Target: acyl carrier protein from Spirosoma (possibly one domain of it).
Target sequence: MHEEPVQRPTFDEFTLFIREVVGYPNRKAVTPETLFENDMGVTGDDGVDLLEATEKRFNTDWTDFRAVFNLKPDEYLFGPEGFGLFPLWWLGIGRKPIIRPLTVGELYAVVCRTMRA
Starting binder, a 76-residue minibinder: PKVSLKEIIELIKELIKLYMIAGPAPPHSPFRGLAPPAPPFPGPNKKLSPEELEYYRKEMAKLRKELRRAIFEFLD

In silico complex, binder last:
């Protein structure tokens, strides 16, 4: 079947959605290489909120999110709660979590692959 | 400069108040396992209804976004 439904967002439309959900300034660039955590400060609850909002907005099927995002058993997609500031694990002593970085382009690709018709 | 350090501190104080009331995101979220557990906050002093939790979660998310924007403005 043809994969160009009217409801599928363009990358530009997707970035407008991301800016609104995350609270990212319009003057800062968003590209497929932009990192949600290191560039936008998305950690902890912001990561949860981002994925919930994205799944709701685009009607994606993320029941098995670890398979959807190809996460290894010991990997996290976002760092621990930073309260909108920055990854606070940088200040801790001891083990840091294994974070698999997520780019805007990767999330867009996942959305396009998993949208329900 | 559009944002002062005082404004950032007030946002942080308000966000902490809300976290003391509602705690971090509930563990029932299907995506909770995508981030490590939050550091412990004292839990809410009383059970909150699903409607109350939704209200506070939305307010906390709004403040986190506002704080993020404020930080970017302050550092520019």
């Amino acid at each position: 079947m043809h994969e160009e439904p009217v409801q599928r967002p363009t990358f530009d439309e997707f970035t407008l959605f991301i800016r609104e959900v995350v609270g990212y300034p319009n003057r800062k660039a968003v590209t497929p290489e932009t990192l949600f955590e290191n560039d936008m400060g998305v950690t902890g609850d912001d990561g949860v909120d981002l994925l919930e909002a994205t799944e709701k907005r685009f009607n994606t099927d993320w029941t098995d999110f670890r398979a959807v995002f190809n996460l290894k058993p010991d990997e996290y997609l976002f760092g621990p709660e930073g309260f909108g500031l920055f990854p606070l694990w940088w200040l801790g002593i001891g083990r840091k979590p294994i974070i698999r970085p997520l780019t805007v382009g990767e999330l867009y690709a996942v959305v396009c692959r998993t949208m329900r018709a | 400069p559009k944002v002062s350090l005082k404004e950032i501190i007030e946002l942080i104080k308000e966000l902490i108040k809300l976290y003391m009331i509602a705690g971090p995101a509930p563990p029932h979220s299907p995506f909770r396992g995508l981030a490590p557990p939050a550091p412990p906050f004292p839990g809410p002093n009383k059970k909150l209804s699903p409607e109350e939790l939704e209200y506070y979660r939305k307010e906390m998310a709004k403040l986190r976004k506002e704080l993020r924007r404020a930080i970017f403005e302050f550092l520019d």

Nothing here has been tested at the bench: the structures, the contacts and each verdict on binding all come from computation.

Trial 1 is Ala61Tyr + Arg64Gln, both on the binder's second helix. Ala61 only grazes the target's Asp49. Arg64 lies against the target's Asp46 and Phe83 and forms salt bridges with Asp46 and Asp49. Due to Ala61Tyr + Arg64Gln, the interaction is predicted to be badly undermined, and the starting design remains the working design. The model finds no reliable placement for the mutant, so its new contacts cannot be read. A likely factor is that glutamine carries no charge to pair with the two aspartates, though the tyrosine may share the blame.

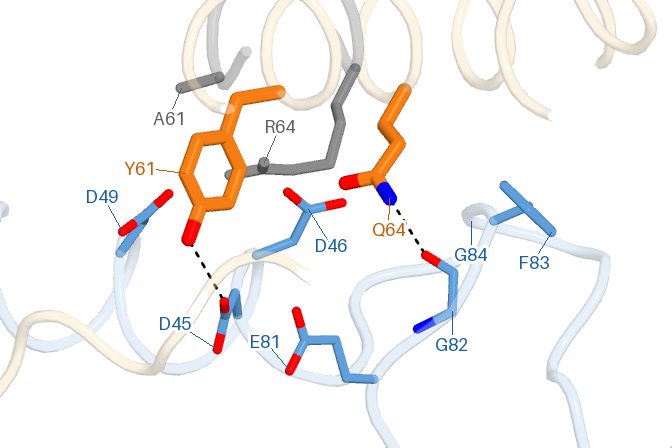
Ala61Tyr and Arg64Gln near the target's Asp46, Asp49 and Phe83, with the old side chains in gray, the new ones in orange and the target's residues in blue. Here and below, any dashes link polar atoms that lie close in one sampled model; the text follows the consensus of the predictions, so the two can differ.

Trial 2 is Tyr19Asn + Phe72Thr. Tyr19, on the first helix, rests on the target's Phe83. Phe72, near the end of the second helix, sits among the target's Tyr24, Pro25, Lys28 and Met40. The pair appears detrimental to binding in the prediction, by a clear margin, and the working design stays as it was. Again the mutant has no trustworthy pose. Both changes swap an aromatic ring for a small polar side chain, which probably leaves less to hold these surfaces together.

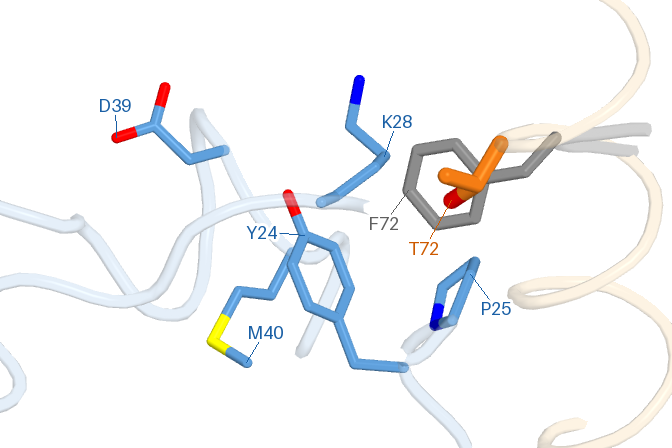
Phe72Thr beside the target's Tyr24, Pro25, Lys28 and Met40.

Trial 3 is Leu34Tyr + Arg68Thr. Leu34, in the loop between the helices, fills a greasy spot formed by the target's Leu51, Phe65 and Leu77, while its backbone hydrogen-bonds with the backbone of Leu77 and Phe78. Arg68, on the second helix, forms a salt bridge with the target's Asp46, and its side chain hydrogen-bonds to the backbone of Val22, Met40 and Gly41. Mutant: Leu34Tyr + Arg68Thr; predicted classification: strongly affinity-reducing. The working design is unchanged. No dependable pose emerges, but threonine cannot replace arginine's charge opposite Asp46, which may be part of the loss.

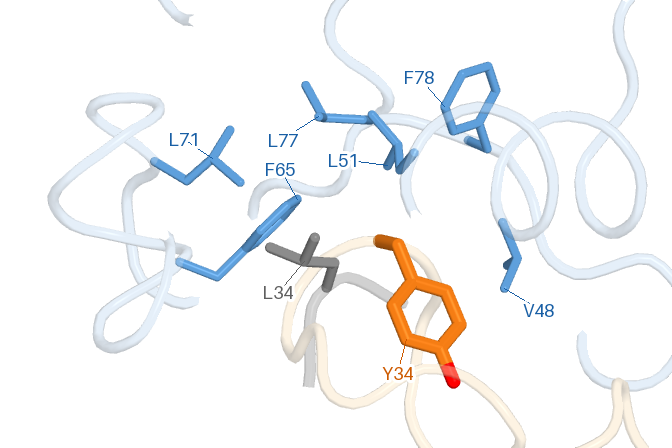
Leu34Tyr among the target's Leu51, Phe65, Leu77 and Phe78.

Trial 4 is Pro27Ser + Phe31Leu, both in the loop. Pro27 has no lasting contact with the target. Phe31 lies against the target's Leu51, Glu52, Glu55, Trp62 and Phe65. Due to Pro27Ser + Phe31Leu, the interaction is predicted to be reinforced, and the mutant becomes the working design. Ser27 now makes a backbone hydrogen bond to the target's Asp45, and Leu31 keeps all of the old contacts except Glu55. Gly33's backbone also gains a hydrogen bond to the target's Arg66, while Ser29 loses one to Glu52. Leucine may suit this spot because it stays greasy while being smaller, but the two mutations are not separated.

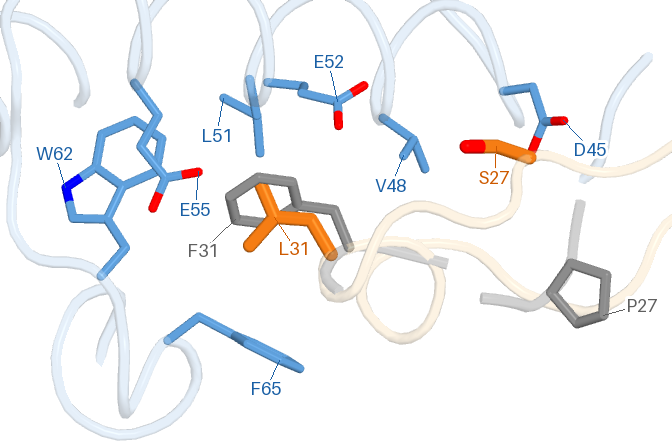
Pro27Ser and Phe31Leu near the target's Asp45, Leu51, Glu52, Trp62 and Phe65.

Trial 5 is Ala35Gly + Arg64Lys. Ala35, in the loop, touches the target's Gly44. Arg64 now forms salt bridges with the target's Asp46 and Glu81 and still lies along Phe83. The double mutant appears severely detrimental to binding, according to the model, and is not carried forward. Its pose is unreliable. Lysine keeps the positive charge, so if position 64 contributes to the loss, charge alone is not enough there; glycine's added flexibility in the loop is an equally open explanation.

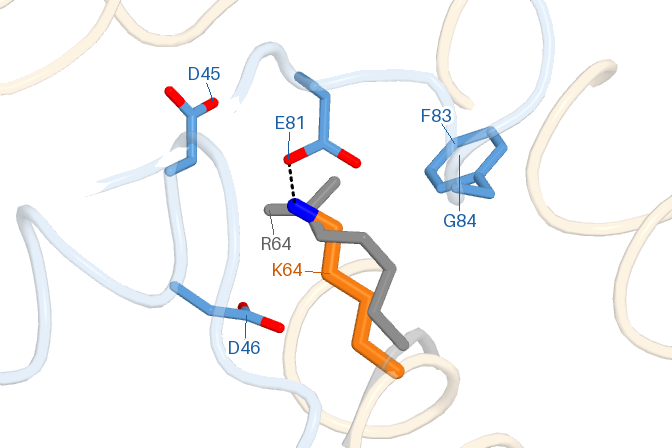
Arg64Lys near the target's Asp46, Glu81 and Phe83.

Trial 6 is Ser29Thr + Ala61Pro + Phe72His. Ser29 brushes the target's Val48 and Glu52, Ala61 brushes Asp46 and Asp49, and Phe72 keeps its place among Tyr24, Pro25, Lys28 and Met40. Mutant: Ser29Thr + Ala61Pro + Phe72His; predicted classification: strongly affinity-reducing. The working design stands. Here the pose can be read: Thr29 settles against Glu52, Pro61 touches nothing lastingly, and His72 hydrogen-bonds to Lys28 and to the backbone of Met40 but loses Pro25. Ser27's bond to Asp45 disappears too. Proline tends to disrupt helices, so Ala61Pro is a plausible contributor.

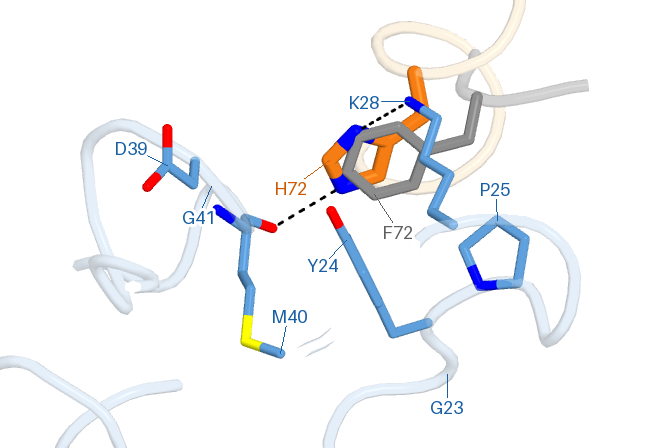
Phe72His beside the target's Tyr24, Pro25, Lys28 and Met40.

Trial 7 is Gly33Glu + Leu67Asn + Arg69Ser. Gly33's backbone hydrogen-bonds to the target's Arg66. On the second helix, Leu67 skims the target's Phe83, Gly84 and Leu85, and Arg69 rests on Gly23. Due to these three mutations, the interaction is predicted to be heavily undermined, so the working design is kept. With no settled pose, the cause stays uncertain. One possibility is that glutamate's side chain crowds a place where glycine has none.

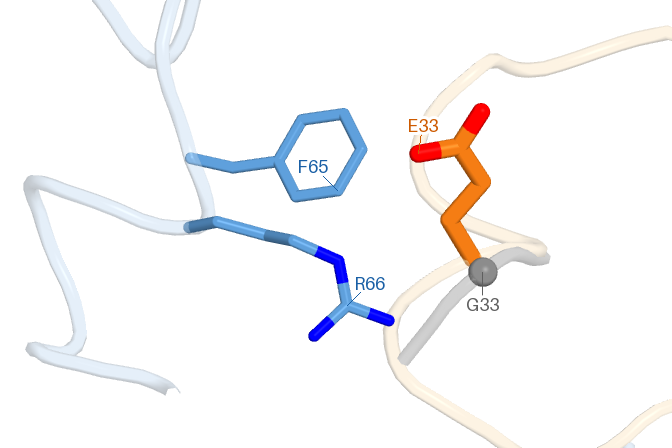
Gly33Glu near the target's Phe65 and Arg66.

Trial 8 is Ala61Glu + Arg64His + Phe72Leu. The old residues make the contacts already described: Ala61 close to Asp46 and Asp49, Arg64 paired with Asp46 and Glu81, and Phe72 in its patch around Tyr24 and Met40. The triple mutant appears greatly detrimental to binding in the prediction, and the working design does not change. The pose is not reliable. Glutamate at 61 would put a negative charge near two aspartates, a likely source of repulsion.

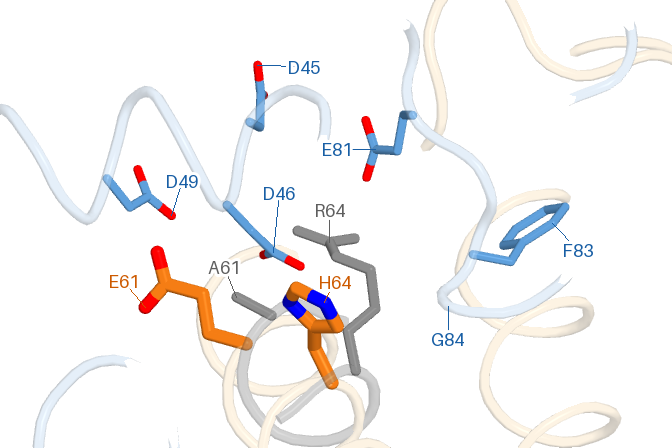
Ala61Glu and Arg64His near the target's Asp46, Asp49, Glu81 and Phe83, with the mutant laid onto the earlier design's pose.

Trial 9 is Met20Lys + Pro24Asn + Met60Lys, at the end of the first helix, in the loop and on the second helix. None of the three old residues has a lasting contact with the target. Mutant: Met20Lys + Pro24Asn + Met60Lys; predicted classification: affinity-enhancing. It becomes the working design. The new residues do not touch the target steadily either. Elsewhere, Arg32 now lies against the target's Val48 and Arg57 pairs with Asp45, while Arg64 loses Phe83 and Arg69 loses Gly23. The contacts do not fully explain the gain; two added positive charges facing an acidic target may help at a distance.

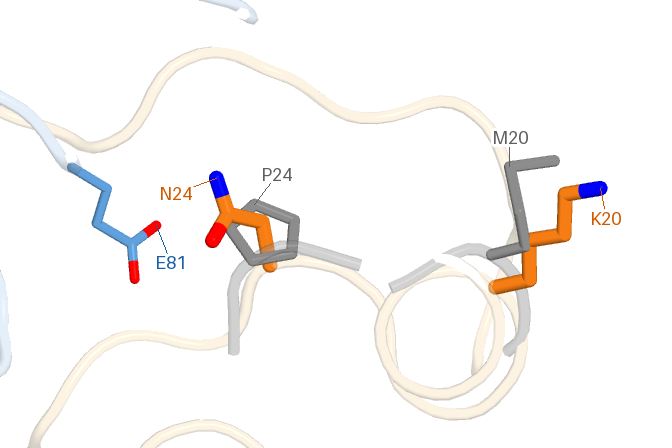
Met20Lys and Pro24Asn, with the target's Glu81.

Trial 10 is Pro44Ala + Arg69Glu. Pro44, in the loop, makes no steady contact, and Arg69 just reaches the target's Gly23, Tyr24 and Pro25. Due to Pro44Ala + Arg69Glu, the interaction is predicted to be essentially undisturbed, and the mutant is not carried forward. Glu69 sits on Gly23, but Ser27 loses its bond to Asp45, and Arg32 loses both Asp45 and Val48. Small gains and losses may simply cancel.

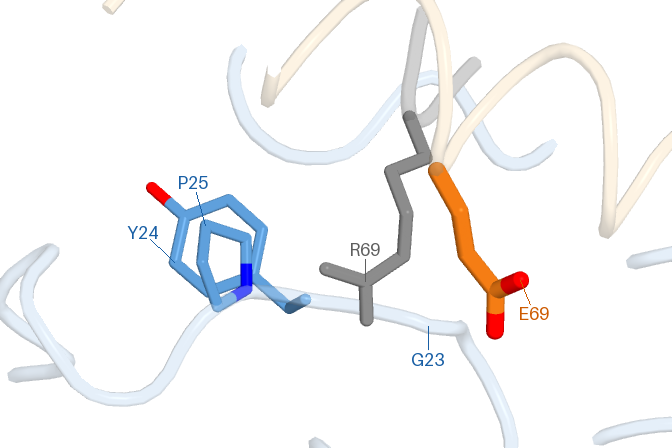
Arg69Glu near the target's Gly23, Tyr24 and Pro25.

Trial 11 is Pro1Ser + Glu66Lys + Arg69Glu. Pro1, at the start of the chain, and Glu66, on the second helix, have no lasting contact with the target; Arg69 again just reaches Gly23, Tyr24 and Pro25. The triple mutant appears beneficial to binding, the model predicts, and becomes the working design. Glu69 rests on Gly23, and the other two new residues touch nothing steadily. That one contact hardly accounts for the gain, and since Arg69Glu also occurs in the neutral trial 10, it cannot be given the credit alone.

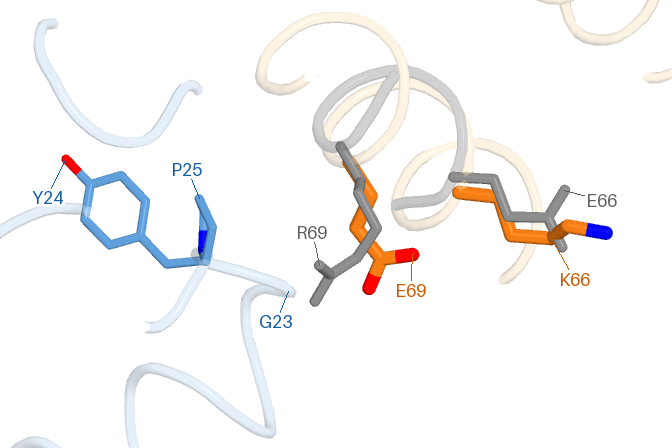
Glu66Lys and Arg69Glu near the target's Gly23, Tyr24 and Pro25.

Trial 12 is Phe41Pro + Leu67Glu + Asp76Asn. Phe41, in the loop, has no steady contact in the working design. Leu67 lies on the target's Phe83, and Asp76, at the end of the chain, touches Arg27 and forms a salt bridge with it. Mutant: Phe41Pro + Leu67Glu + Asp76Asn; predicted classification: affinity-reducing, by a clear margin. The working design is retained. Glu67 loses Phe83, and Asn76 still touches Arg27 but, being uncharged, has no salt bridge. Either loss could matter.

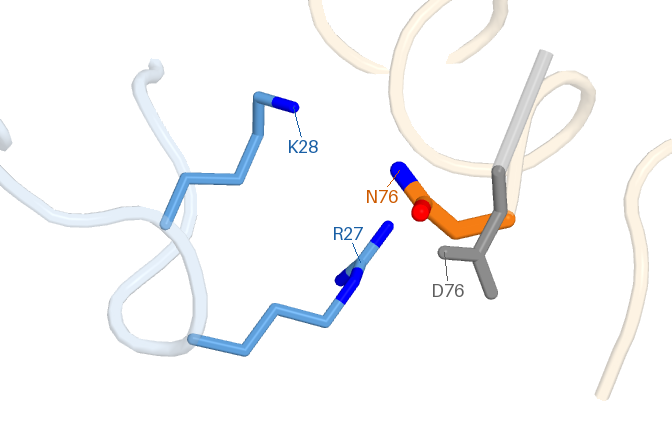
Asp76Asn beside the target's Arg27 and Lys28.

Trial 13 is Arg68Leu + Ile71Ala + Phe72Lys. Arg68 pairs with the target's Asp46, hydrogen-bonds to the backbone of Val22 and lies on Gly41. Ile71 grazes Phe83. Phe72 holds its usual patch, and its backbone hydrogen-bonds to Arg27. Due to these mutations, the interaction is predicted to be drastically undermined, leaving the working design in place. No reliable pose is available. Leucine cannot pair with Asp46, and lysine brings a positive charge close to Lys28, so the changes may hurt together.

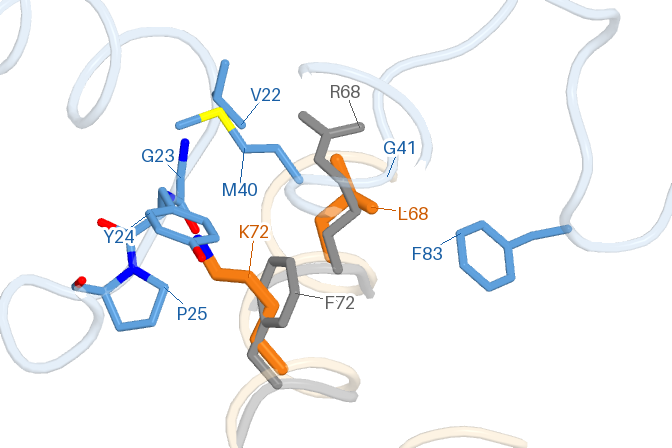
Arg68Leu and Phe72Lys near the target's Val22, Tyr24, Pro25, Met40 and Gly41, with the mutant laid onto the earlier design's pose.

Trial 14 is Arg32Tyr + Pro40Phe + Glu69Gln. Arg32, in the loop, pairs with the target's Asp45 and lies along Val48. Pro40 skims Leu88, and Glu69 rests on Gly23. The triple mutant appears strongly detrimental to binding, by prediction, and the working design holds. Tyr32 merely grazes Val48, Phe40 finds no lasting contact, and Gln69 stays on Gly23. Ser27 and Arg57 also let go of Asp45. Tyrosine's lack of a positive charge opposite Asp45 is a reasonable suspect.

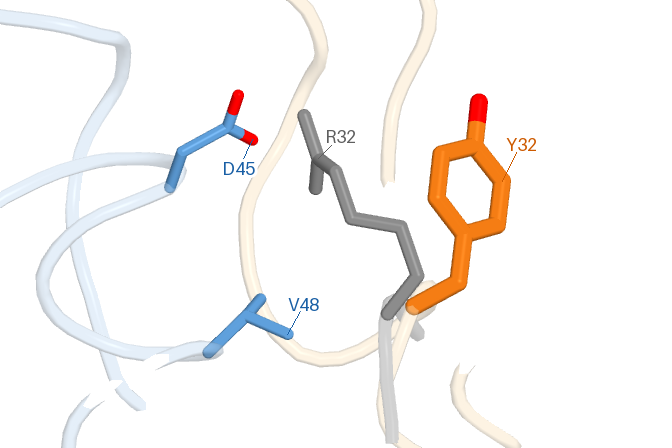
Arg32Tyr beside the target's Asp45 and Val48.

Trial 15 is Ser29Lys + Pro39Glu + Glu69Leu. Ser29 brushes the target's Val48 and Glu52, Pro39 brushes Glu81 and Leu88, and Glu69 rests on Gly23. Mutant: Ser29Lys + Pro39Glu + Glu69Leu; predicted classification: strongly affinity-reducing. The working design is unchanged. Yet Lys29 gains salt bridges with Asp49 and Glu52, and Leu69 spreads over Gly23, Tyr24 and Pro25. Meanwhile Leu31 leaves Leu51 and Glu52 for Val48, and Ser27 loses Asp45. The new contacts may cost more in displaced loop contacts than they return.

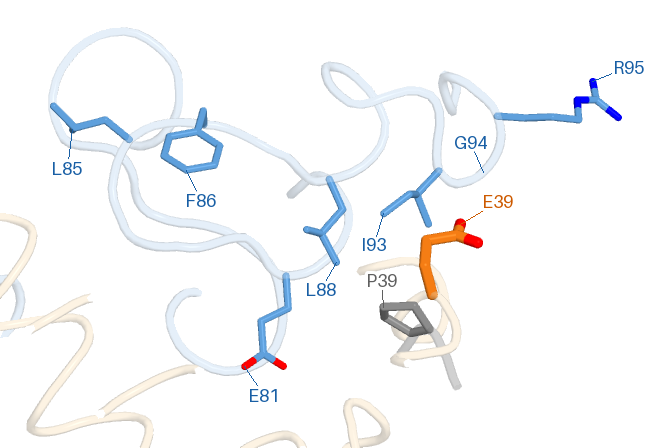
Pro39Glu near the target's Glu81, Leu88, Ile93, Gly94 and Arg95.

Trial 16 is Leu31Arg + Glu69Lys + Ile71Val. Leu31 nestles against the target's Leu51, Glu52, Trp62 and Phe65; Glu69 rests on Gly23, and Ile71 grazes Phe83. Due to these mutations, the interaction is predicted to be severely undermined, and the working design is kept. Arg31 forms a salt bridge with Glu55 and a hydrogen bond to the backbone of Trp62, but loses Leu51 and Glu52. Lys69 hardly meets Gly23, and Val71 meets nothing steadily. A charged side chain probably fits poorly where a greasy one sat.

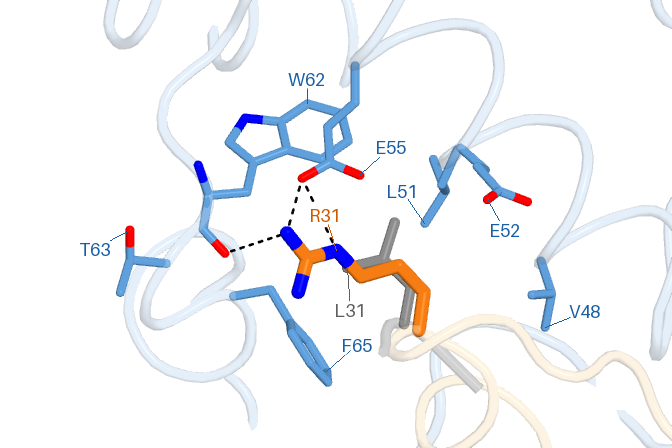
Leu31Arg among the target's Leu51, Glu52, Glu55, Trp62 and Phe65.

The best design overall is the one from trial 11, predicted to bind far better than the start. It carries Pro1Ser, Met20Lys, Pro24Asn, Pro27Ser, Phe31Leu, Met60Lys, Glu66Lys and Arg69Glu.

Final binder sequence: SKVSLKEIIELIKELIKLYKIAGNAPSHSPLRGLAPPAPPFPGPNKKLSPEELEYYRKEKAKLRKKLREAIFEFLD

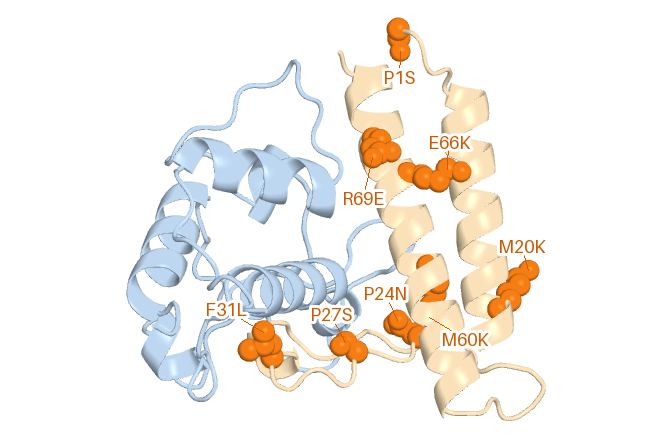
The whole final complex, with the target in pale blue, the binder in pale orange and the side chains that differ from the start as orange spheres.

The predictions favor a binder that meets this target with two kinds of surface. In the loop, positions 31 and 34 call for greasy side chains against the target's Leu51 and Phe65: leucine is in the best design at both, and arginine at 31 falls in a losing trial. Small residues at 33 and 35 are the safer choice. On the second helix, arginine at 64 and 68 faces Asp46, and every replacement tried there sits in a losing combination, even lysine at 64. Arginine at 32 is likewise worth keeping opposite Asp45. Phenylalanine at 72 belongs against Tyr24, Pro25 and Met40; threonine, histidine, leucine and lysine all appear only in losing trials. Leucine at 67, near Phe83, and aspartate at 76, paired with Arg27, also look worth keeping.

Position 69 is less clear: glutamate is tolerated, while serine, glutamine, leucine and lysine occur only in losing company. Lysines away from the contact surface accompany two of the gains, but are never tested alone. Best avoided are proline or glutamate at 61, polar residues in the greasy spots, and new salt bridges bought by disturbing the loop. Most of these mutations were made in groups, so each lesson about a single position remains an inference.